Mutating a nanobody against a DUF1036 domain protein

The starting design is a nanobody set against a DUF1036 domain-containing protein from Hyphomicrobiales. All structures and binding effects here are computed predictions, and none has been measured. Numbering runs sequentially along each chain rather than following an antibody scheme.

Target: MAHGGQAEAAFRVCNQSVTLYNVAIGAEIDKKFATEGWWTLPGNTCVTPIKEDLTDLKLRYVYIYATTATGDSAFEGNWDMCVDTKRFKIEKVQDQPWDCWVRGLVQAKFKEVDTGDTGSWTVFIRPDDKP

Starting design: QVQLVESGGGLVQAGGSLRLSCTASGRTSGIRPAAWFRQAPGKEREFLATVWFSDGKTYYMDSVKGRFTISRDKGKNTVYLQMDSLKPEDTAVYYCTAQSFAGGAQIYWGQGTQVTVSS

Predicted starting complex, target first:
Amino acid sequence: MAHGGQAEAAFRVCNQSVTLYNVAIGAEIDKKFATEGWWTLPGNTCVTPIKEDLTDLKLRYVYIYATTATGDSAFEGNWDMCVDTKRFKIEKVQDQPWDCWVRGLVQAKFKEVDTGDTGSWTVFIRPDDKP
Amino acid sequence: QVQLVESGGGLVQAGGSLRLSCTASGRTSGIRPAAWFRQAPGKEREFLATVWFSDGKTYYMDSVKGRFTISRDKGKNTVYLQMDSLKPEDTAVYYCTAQSFAGGAQIYWGQGTQVTVSS
């Protein structure tokens, strides 16, 4: 090993497109589920929303939401969770189907990512192949 | 930018019905959920019901379930609130709101429409 452990990038999101995305993550840490955003993710860059080893955090499932300035989503998600219009960390994401609305928050569709009980995982936003 | 415009409010006798409309204009392709709220004088704004444009799924607060029906016409970018069996306590300004996922998240509100229910 050249320099000891490679502990910096446990859950990464890498944008392989030229389009700028804003990213939010949902995860349960210490028995508390929270969503957090926004990471600005320019084309051809990466961000690391969760820096700790995923197995140390007991995280198998991480939830991701990513959208452009025009509202196009990078992923098709089926999990309703709350986000805010500004930078946020929201605990207790949703007790009821209407919770985000009454809290003045936005109800977004997150995609579930199964990290397979590995210590690190990278999600890719692929290049748009439209001419 | 999205603009929401409500219409259909007015004066109605108790037991009557009204249908509110909320039409979205501008860049509407990013809109996913929409909802109705109301605010009576001296009270906090109250959430009533929500609908998803994509599949039409709905949810209602207990205070209006069975009397109010939210729906949408995806082709017209319009959300409706059918209000039946109206009571004087339903008197309020009714607001349409919609959420868009542009730039992460955006929230839009209409100007409101007055509903007055007389005895």
């Amino acid at each position: 090993m050249a320099h000891g452990g490679q502990a910096e990038a446990a859950f990464r999101v890498c944008n392989q497109s030229v389009t700028l995305y804003n990213v939010a993550i949902g995860a349960e840490i210490d028995k508390k589920f929270a969503t957090e955003g926004w990471w600005t993710l320019p084309g051809n860059t990466c961000v690391t929303p969760i820096k700790e080893d995923l197995t140390d955090l007991k995280l198998r499932y991480v939830y991701i939401y990513a959208t452009t300035a025009t509202g196009d989503s990078a992923f098709e998600g089926n999990w309703d969770m709350c986000v805010d219009t500004k930078r946020f960390k929201i605990e207790k994401v949703q007790d009821q189907p209407w919770d985000c609305w009454v809290r003045g928050l936005v109800q977004a569709k997150f995609k579930e990512v199964d990290t397979g009980d590995t210590g690190s995982w990278t999600v890719f936003i692929r290049p748009d192949d439209k001419p | 930018q999205v603009q929401l415009v409500e219409s259909g409010g007015g004066l109605v006798q108790a037991g009557g019905s009204l249908r509110l409309s909320c039409t979205a204009s501008g860049r509407t392709s990013g809109i996913r959920p929409a909802a109705w709220f109301r605010q009576a004088p001296g009270k906090e704004r109250e959430f009533l019901a929500t609908v998803w444009f994509s599949d039409g799924k709905t949810y209602y607060m207990d205070s209006v379930k069975g009397r109010f029906t939210i729906s949408r016409d995806k082709g017209k970018n319009t959300v409706y609130l059918q209000m039946d069996s109206l009571k004087p306590e339903d008197t309020a300004v009714y607001y349409c709101t919609a959420q868009s996922f542009a730039g992460g998240a955006q929230i839009y509100w209409g100007q409101g429409t007055q509903v007055t229910v007389s005895s």

The binder surrounds the target's helical Trp101 with Pro33 and Ala35 of CDR1, framework Phe37 and Phe47, and Thr97 and Gln99 of CDR3. Its Phe47, Tyr59 and Met61 cover target Trp98, while Trp52 in CDR2 lies on target Gln107 and Lys109. The rest of CDR3 spreads over the target's strand residues Tyr65, Val106 and Ala108 and the nearby loops. Each variant is made from the incumbent, the best design so far.

The first variant is W52H+F101L+I107R, and its predicted binding is a gain over the starting design. In CDR3, Leu101 keeps the phenylalanine's contacts with target Tyr65, Val106 and Ala108 and adds a backbone hydrogen bond to Thr67. Arg107 trades the isoleucine's contact with target Val106 for packing on Trp101 and Gly104 and a hydrogen bond to the Gly104 backbone. His52 only grazes target Gln107. The new polar contacts may outweigh the lost packing, but the credit cannot be divided. All three mutations are carried forward.

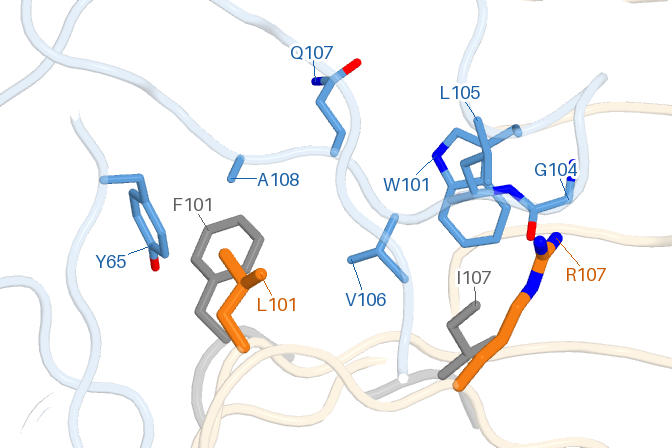
F101L and I107R near target Tyr65, Trp101, Gly104 and Val106, with old side chains gray, new ones orange and target residues blue. Dashes in these pictures mark polar contacts in a single prediction; a bond that most other predictions lack is treated as absent in the text.

Under G103A, predicted affinity goes down. The CDR3 glycine makes backbone hydrogen bonds to target Asn22 and Thr68, and alanine keeps only the latter. Binder Thr50 gains a bond to target Trp101, but the loop may need glycine's conformational freedom to reach both of its partners.

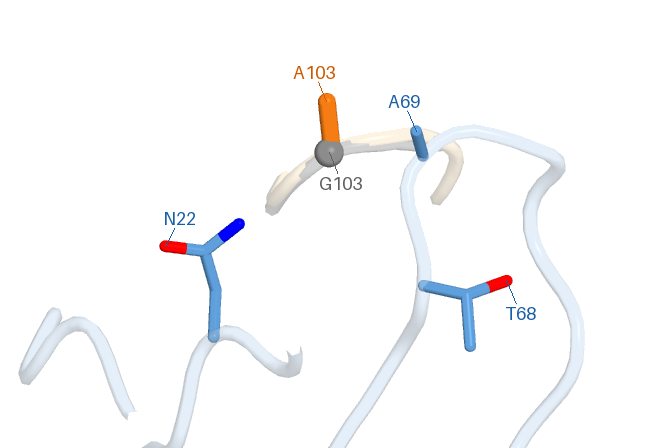
G103A beside target Asn22, Thr68 and Ala69.

With G104A, the complex is likely looser than the incumbent's. Binder Gly104 only brushes target Asn22, Trp38 and Thr67, yet adding a methyl group leaves the variant without a reliable pose. The glycine probably matters for the shape of the loop more than for contact.

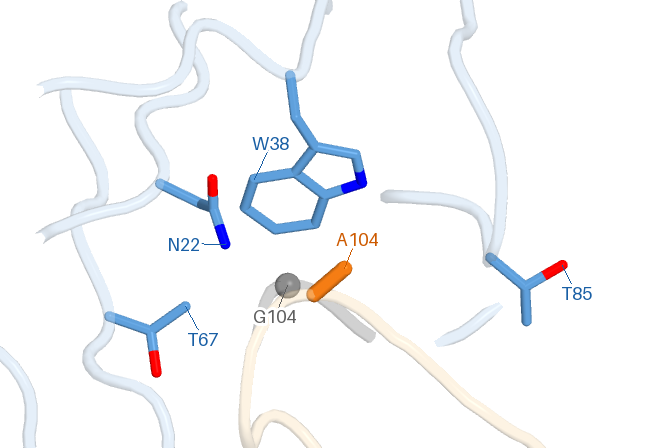
G104A near target Asn22, Trp38, Thr67 and Thr85.

Carrying Q99F, the binder is predicted to bind far worse. Its Gln99 rests against target Trp101 and Val106, and with phenylalanine no dependable placement emerges. These neighbors are hydrophobic, but a rigid ring may be too large for the space between them.

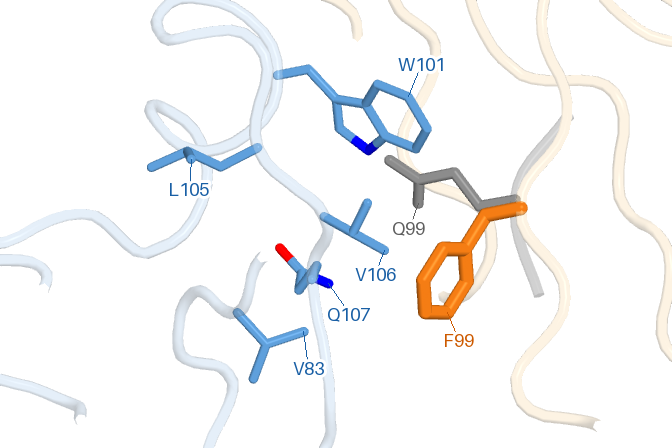
Q99F among target Val83, Trp101, Val106 and Gln107.

For A105D, the computed result is a large loss. Ala105 in CDR3 sits against target Thr85 and Val106, whereas the aspartate variant has no settled pose. Burying a carboxylate there, close to target Asp84, would plausibly be costly.

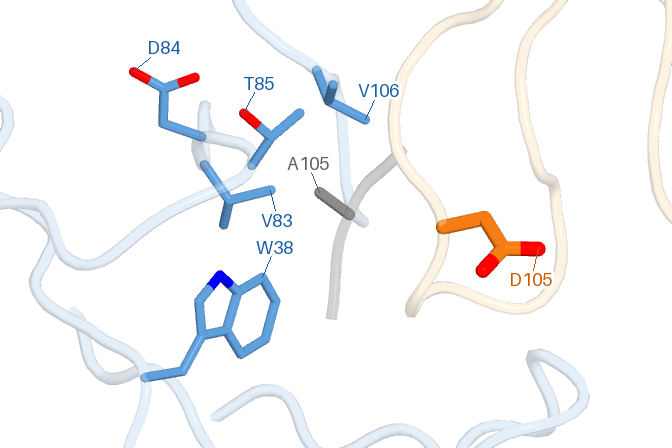
A105D laid onto the earlier pose, near target Asp84, Thr85 and Val106.

Under A105M, modelled affinity also drops sharply, and the pose is again uncertain. Methionine is uncharged, so charge alone cannot account for both results. The space by target Thr85 and Val106 seems to fit only a small side chain.

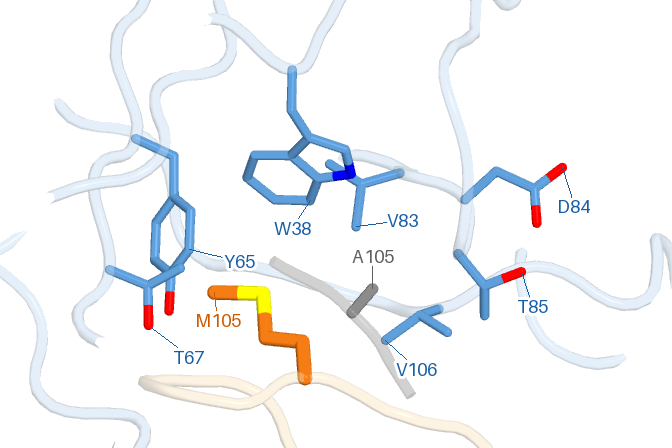
A105M laid onto the earlier pose, near target Trp38, Tyr65, Thr85 and Val106.

With Q106S, the complex is likely tighter. Old and new side chains alike make only glancing contact with target Thr85 and Val106. The differences appear elsewhere, as hydrogen bonds from binder Ser29 to the target's Thr70 backbone, Thr50 to Trp101, and His52 to Gln107. A shorter side chain may let the binder settle better, though the local contacts do not explain it. This variant becomes the incumbent.

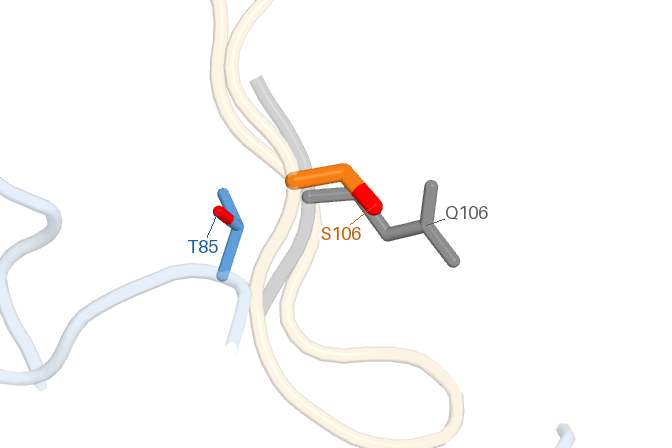
Q106S beside target Thr85.

Carrying S29F, the binder is expected to bind worse. In CDR1, Ser29 donates a hydrogen bond to the backbone of target Thr70, while phenylalanine only leans on that residue. The ring's packing apparently does not repay the lost polar contact.

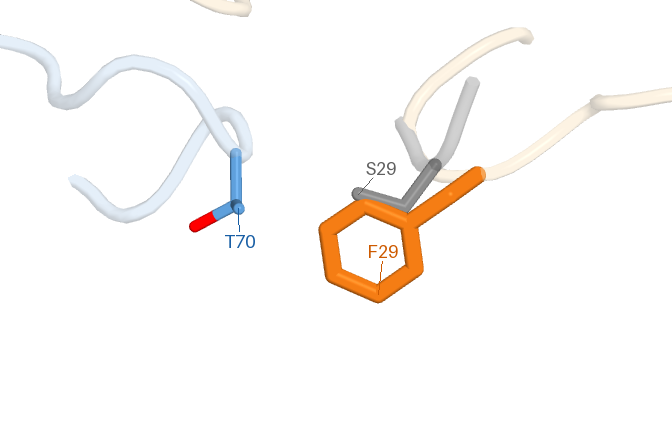
S29F beside target Thr70.

For H52R, the prediction is a large loss. The CDR2 histidine hydrogen-bonds to target Asp80 and Gln107, and arginine gives up both to lie on Trp98. Binder Phe47 loses its own contact with that tryptophan, and the bonds from binder Thr50 to target Trp101 and Gln99 to the Gln107 backbone disappear. The long, charged side chain seems to disturb its neighbors.

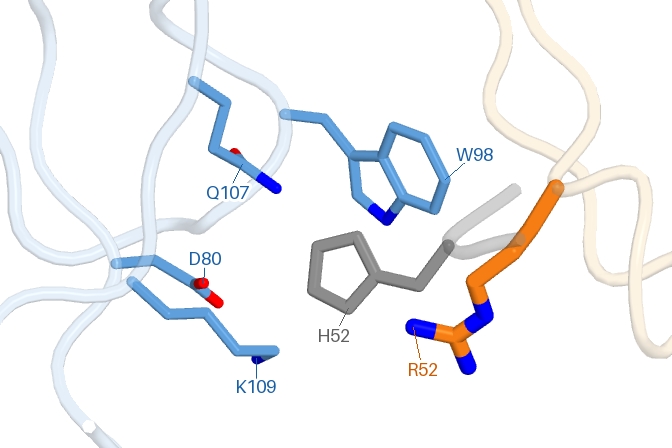
H52R among target Asp80, Trp98, Gln107 and Lys109.

Under A34Q+G103S+R107Y, predicted affinity falls steeply, and no trustworthy pose remains. In the incumbent, binder Ala34 touches target Trp101, Gly103 bonds to Asn22 and Thr68, and Arg107 forms a salt bridge with Asp84 while lying along Gly104, Leu105 and Val106. Tyrosine cannot make that salt bridge and serine restricts the loop, but no single mutation can be blamed.

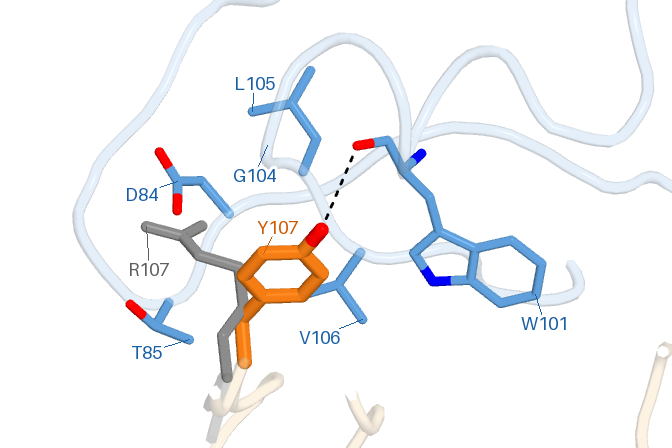
R107Y near target Asp84, Trp101, Gly104, Leu105 and Val106.

With T97P+L101F+G104Q, the complex is likely much looser. Binder Pro97 packs more closely on target Trp101, Phe101 keeps the leucine's contacts, and Gln104 reaches target Asn22 and Trp38. Binder Arg107 shifts its hydrogen bond from target Gly104 to Leu105 and leaves Val106. These contacts hardly explain so large a loss. Backbone strain from adding a proline and removing a glycine in CDR3 is one possibility.

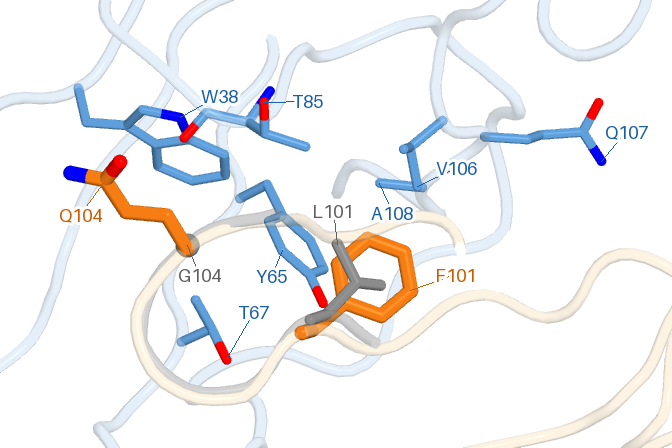
L101F and G104Q near target Trp38, Tyr65, Thr67 and Val106.

Carrying L101V, the binder is predicted to bind far worse. Its leucine spans target Tyr65, Val106 and Ala108, while the valine variant cannot be placed with confidence. Valine is shorter and branches next to the backbone, so it probably cannot fill this hydrophobic patch.

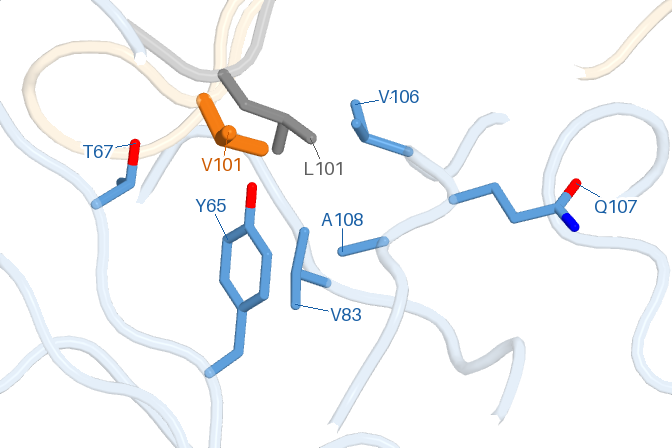
L101V among target Tyr65, Thr67, Val106 and Ala108.

For Y59D+A98P+G104A, the modelled result is a large loss, with no reliable pose. Aspartate replaces the CDR2 ring that covers target Trp98, and proline constrains the start of CDR3, where Ala98 skims target Trp101. G104A is already unfavorable alone, so the share of the other two is unknown.

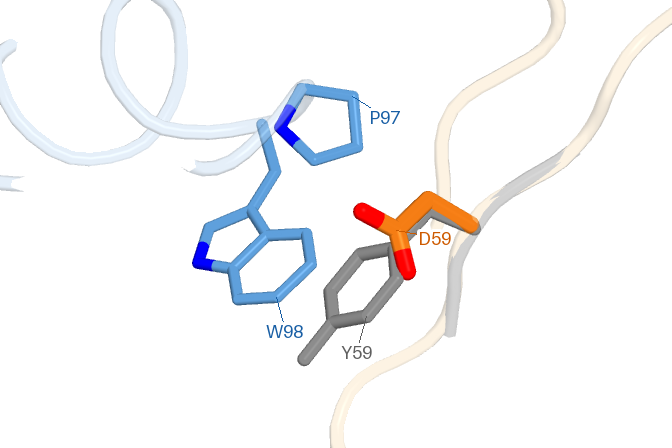
Y59D laid onto the earlier pose, beside target Pro97 and Trp98.

Under A35T+T50M+S54G, computed affinity goes far down, and the binder's placement is unresolved. Its Ala35 and Thr50 both press on target Trp101, with Thr50 also hydrogen-bonding to it, while Ser54 scarcely meets target Lys109. Larger side chains at 35 and 50 could crowd the tryptophan, and methionine lacks the hydroxyl, although neither effect is isolated.

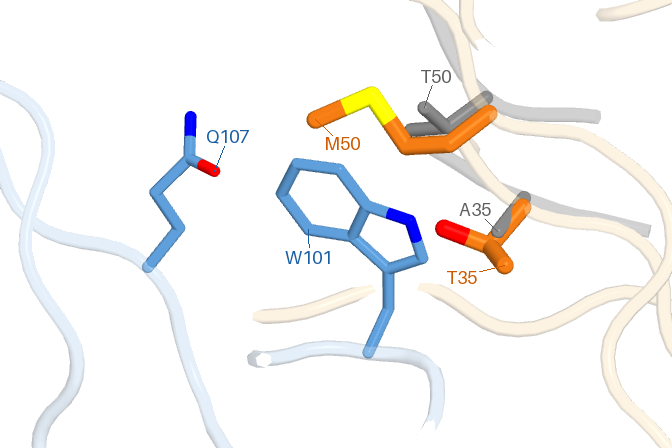
T50M and A35T near target Trp101 and Gln107.

With R32K+H52W+Q99A, the complex is likely tighter. In CDR1, Lys32 hydrogen-bonds to the backbone of target Gly71, where arginine had no lasting partner. The restored Trp52 exchanges histidine's hydrogen bonds for packing on target Gln107 and Lys109. Ala99 keeps contact with target Val106 but gives up Trp101 and a bond to the Gln107 backbone. Binder Pro33 and Thr97 move onto target Trp101 as Ala34 leaves it. The gain belongs to the group, and all three mutations are kept.

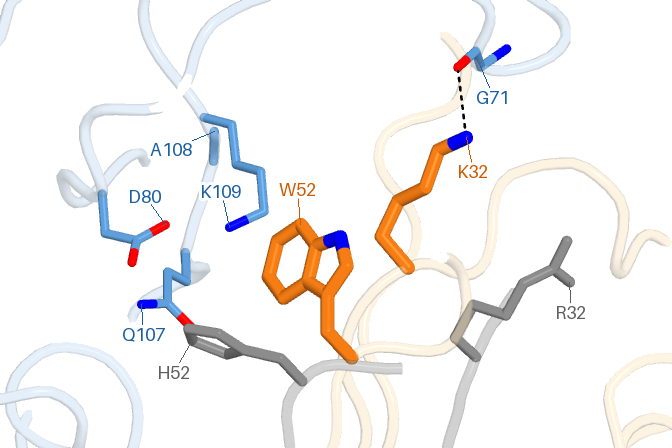
H52W and R32K near target Gly71, Asp80, Gln107 and Lys109.

Carrying P33G, the binder is expected to bind better. Glycine all but abandons the proline's contact with target Trp101, yet binder Trp52 and Ala99 now pack on that ring, and Arg107 gains a bond to the target's Leu105 backbone. Binder Ser29 loses its bond to target Thr70, and Trp52 leaves Lys109. Removing the proline may give the surrounding residues room to close on the tryptophan. This variant is the new incumbent.

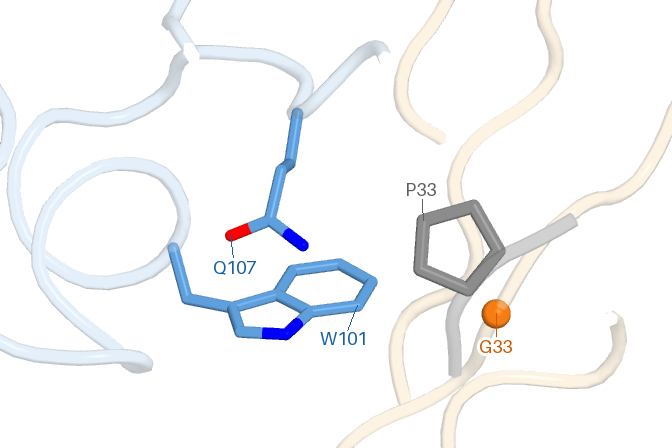
P33G beside target Trp101 and Gln107.

For L101I, the prediction is a large loss. Isoleucine keeps target Tyr65 and the backbone bond to Thr67 but no longer reaches Val106 or Ala108, though binder Ala105 gains contact with target Thr85. Since the two side chains are isomers, shape is the likely cause. As with valine, branching next to the backbone seems to suit this patch poorly.

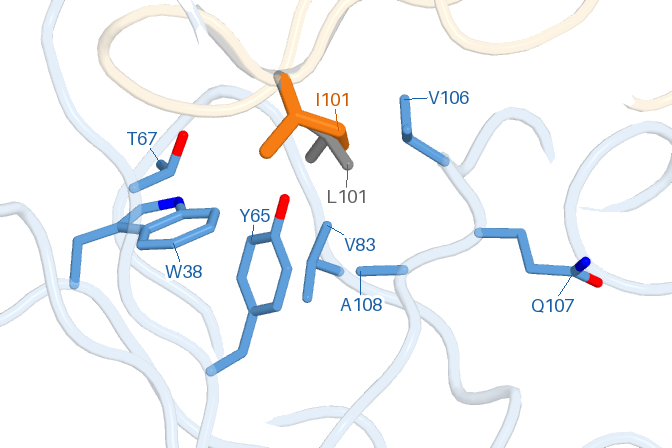
L101I among target Tyr65, Thr67, Val106 and Ala108.

Under A98M, predicted affinity holds steady. Methionine, like alanine, only skims target Trp101, so its extra length probably points away from the interface. The incumbent stays.

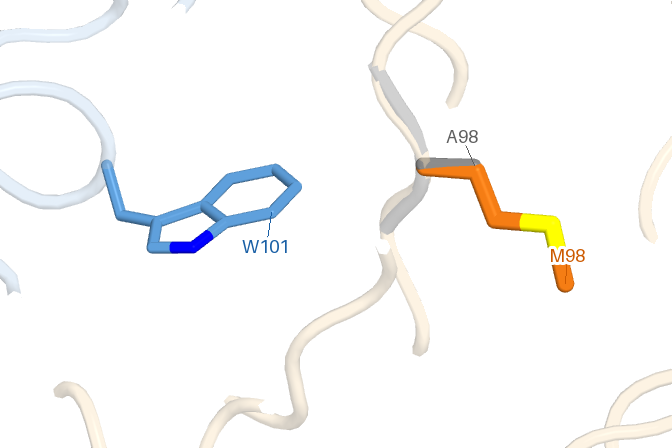
A98M near target Trp101.

The best design overall is the P33G variant, which differs from the start by R32K+P33G+Q99A+F101L+Q106S+I107R. It is predicted to bind far better than the starting design, with a confidently modelled interface.

Final design: QVQLVESGGGLVQAGGSLRLSCTASGRTSGIKGAAWFRQAPGKEREFLATVWFSDGKTYYMDSVKGRFTISRDKGKNTVYLQMDSLKPEDTAVYYCTAASLAGGASRYWGQGTQVTVSS

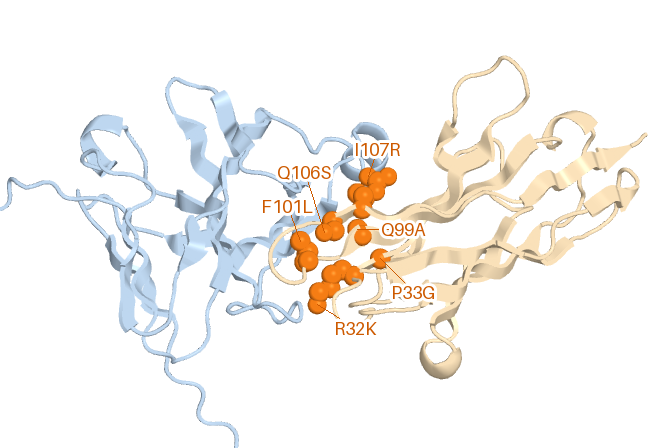
The whole final complex, with the target pale blue, the binder pale orange and side chains that differ from the start as orange spheres.

The predictions favor a binder that encloses target Trp101 without crowding it. Binder Phe37, Phe47 and Trp52 supply aromatic walls, small Gly33, Ala35 and Ala99 leave room, and Thr50 adds a hydrogen bond. Binder Phe47 and Met61 cover the neighboring Trp98. On the target's Tyr65, Val106 and Ala108 patch, the favored residue at binder position 101 is leucine, followed by a compact stretch of Gly103, Gly104, Ala105 and Ser106 that lets the CDR3 backbone bond to target Asn22, Thr67 and Thr68. At the edges, binder Lys32 and Arg107 offer hydrogen bonds to the target's backbone, though both arrived alongside other mutations. The changes to avoid, by these predictions, are valine or isoleucine at binder 101, replacement of the glycines at 103 and 104, bulk or negative charge at 105, phenylalanine at 29 or 99, and arginine at 52.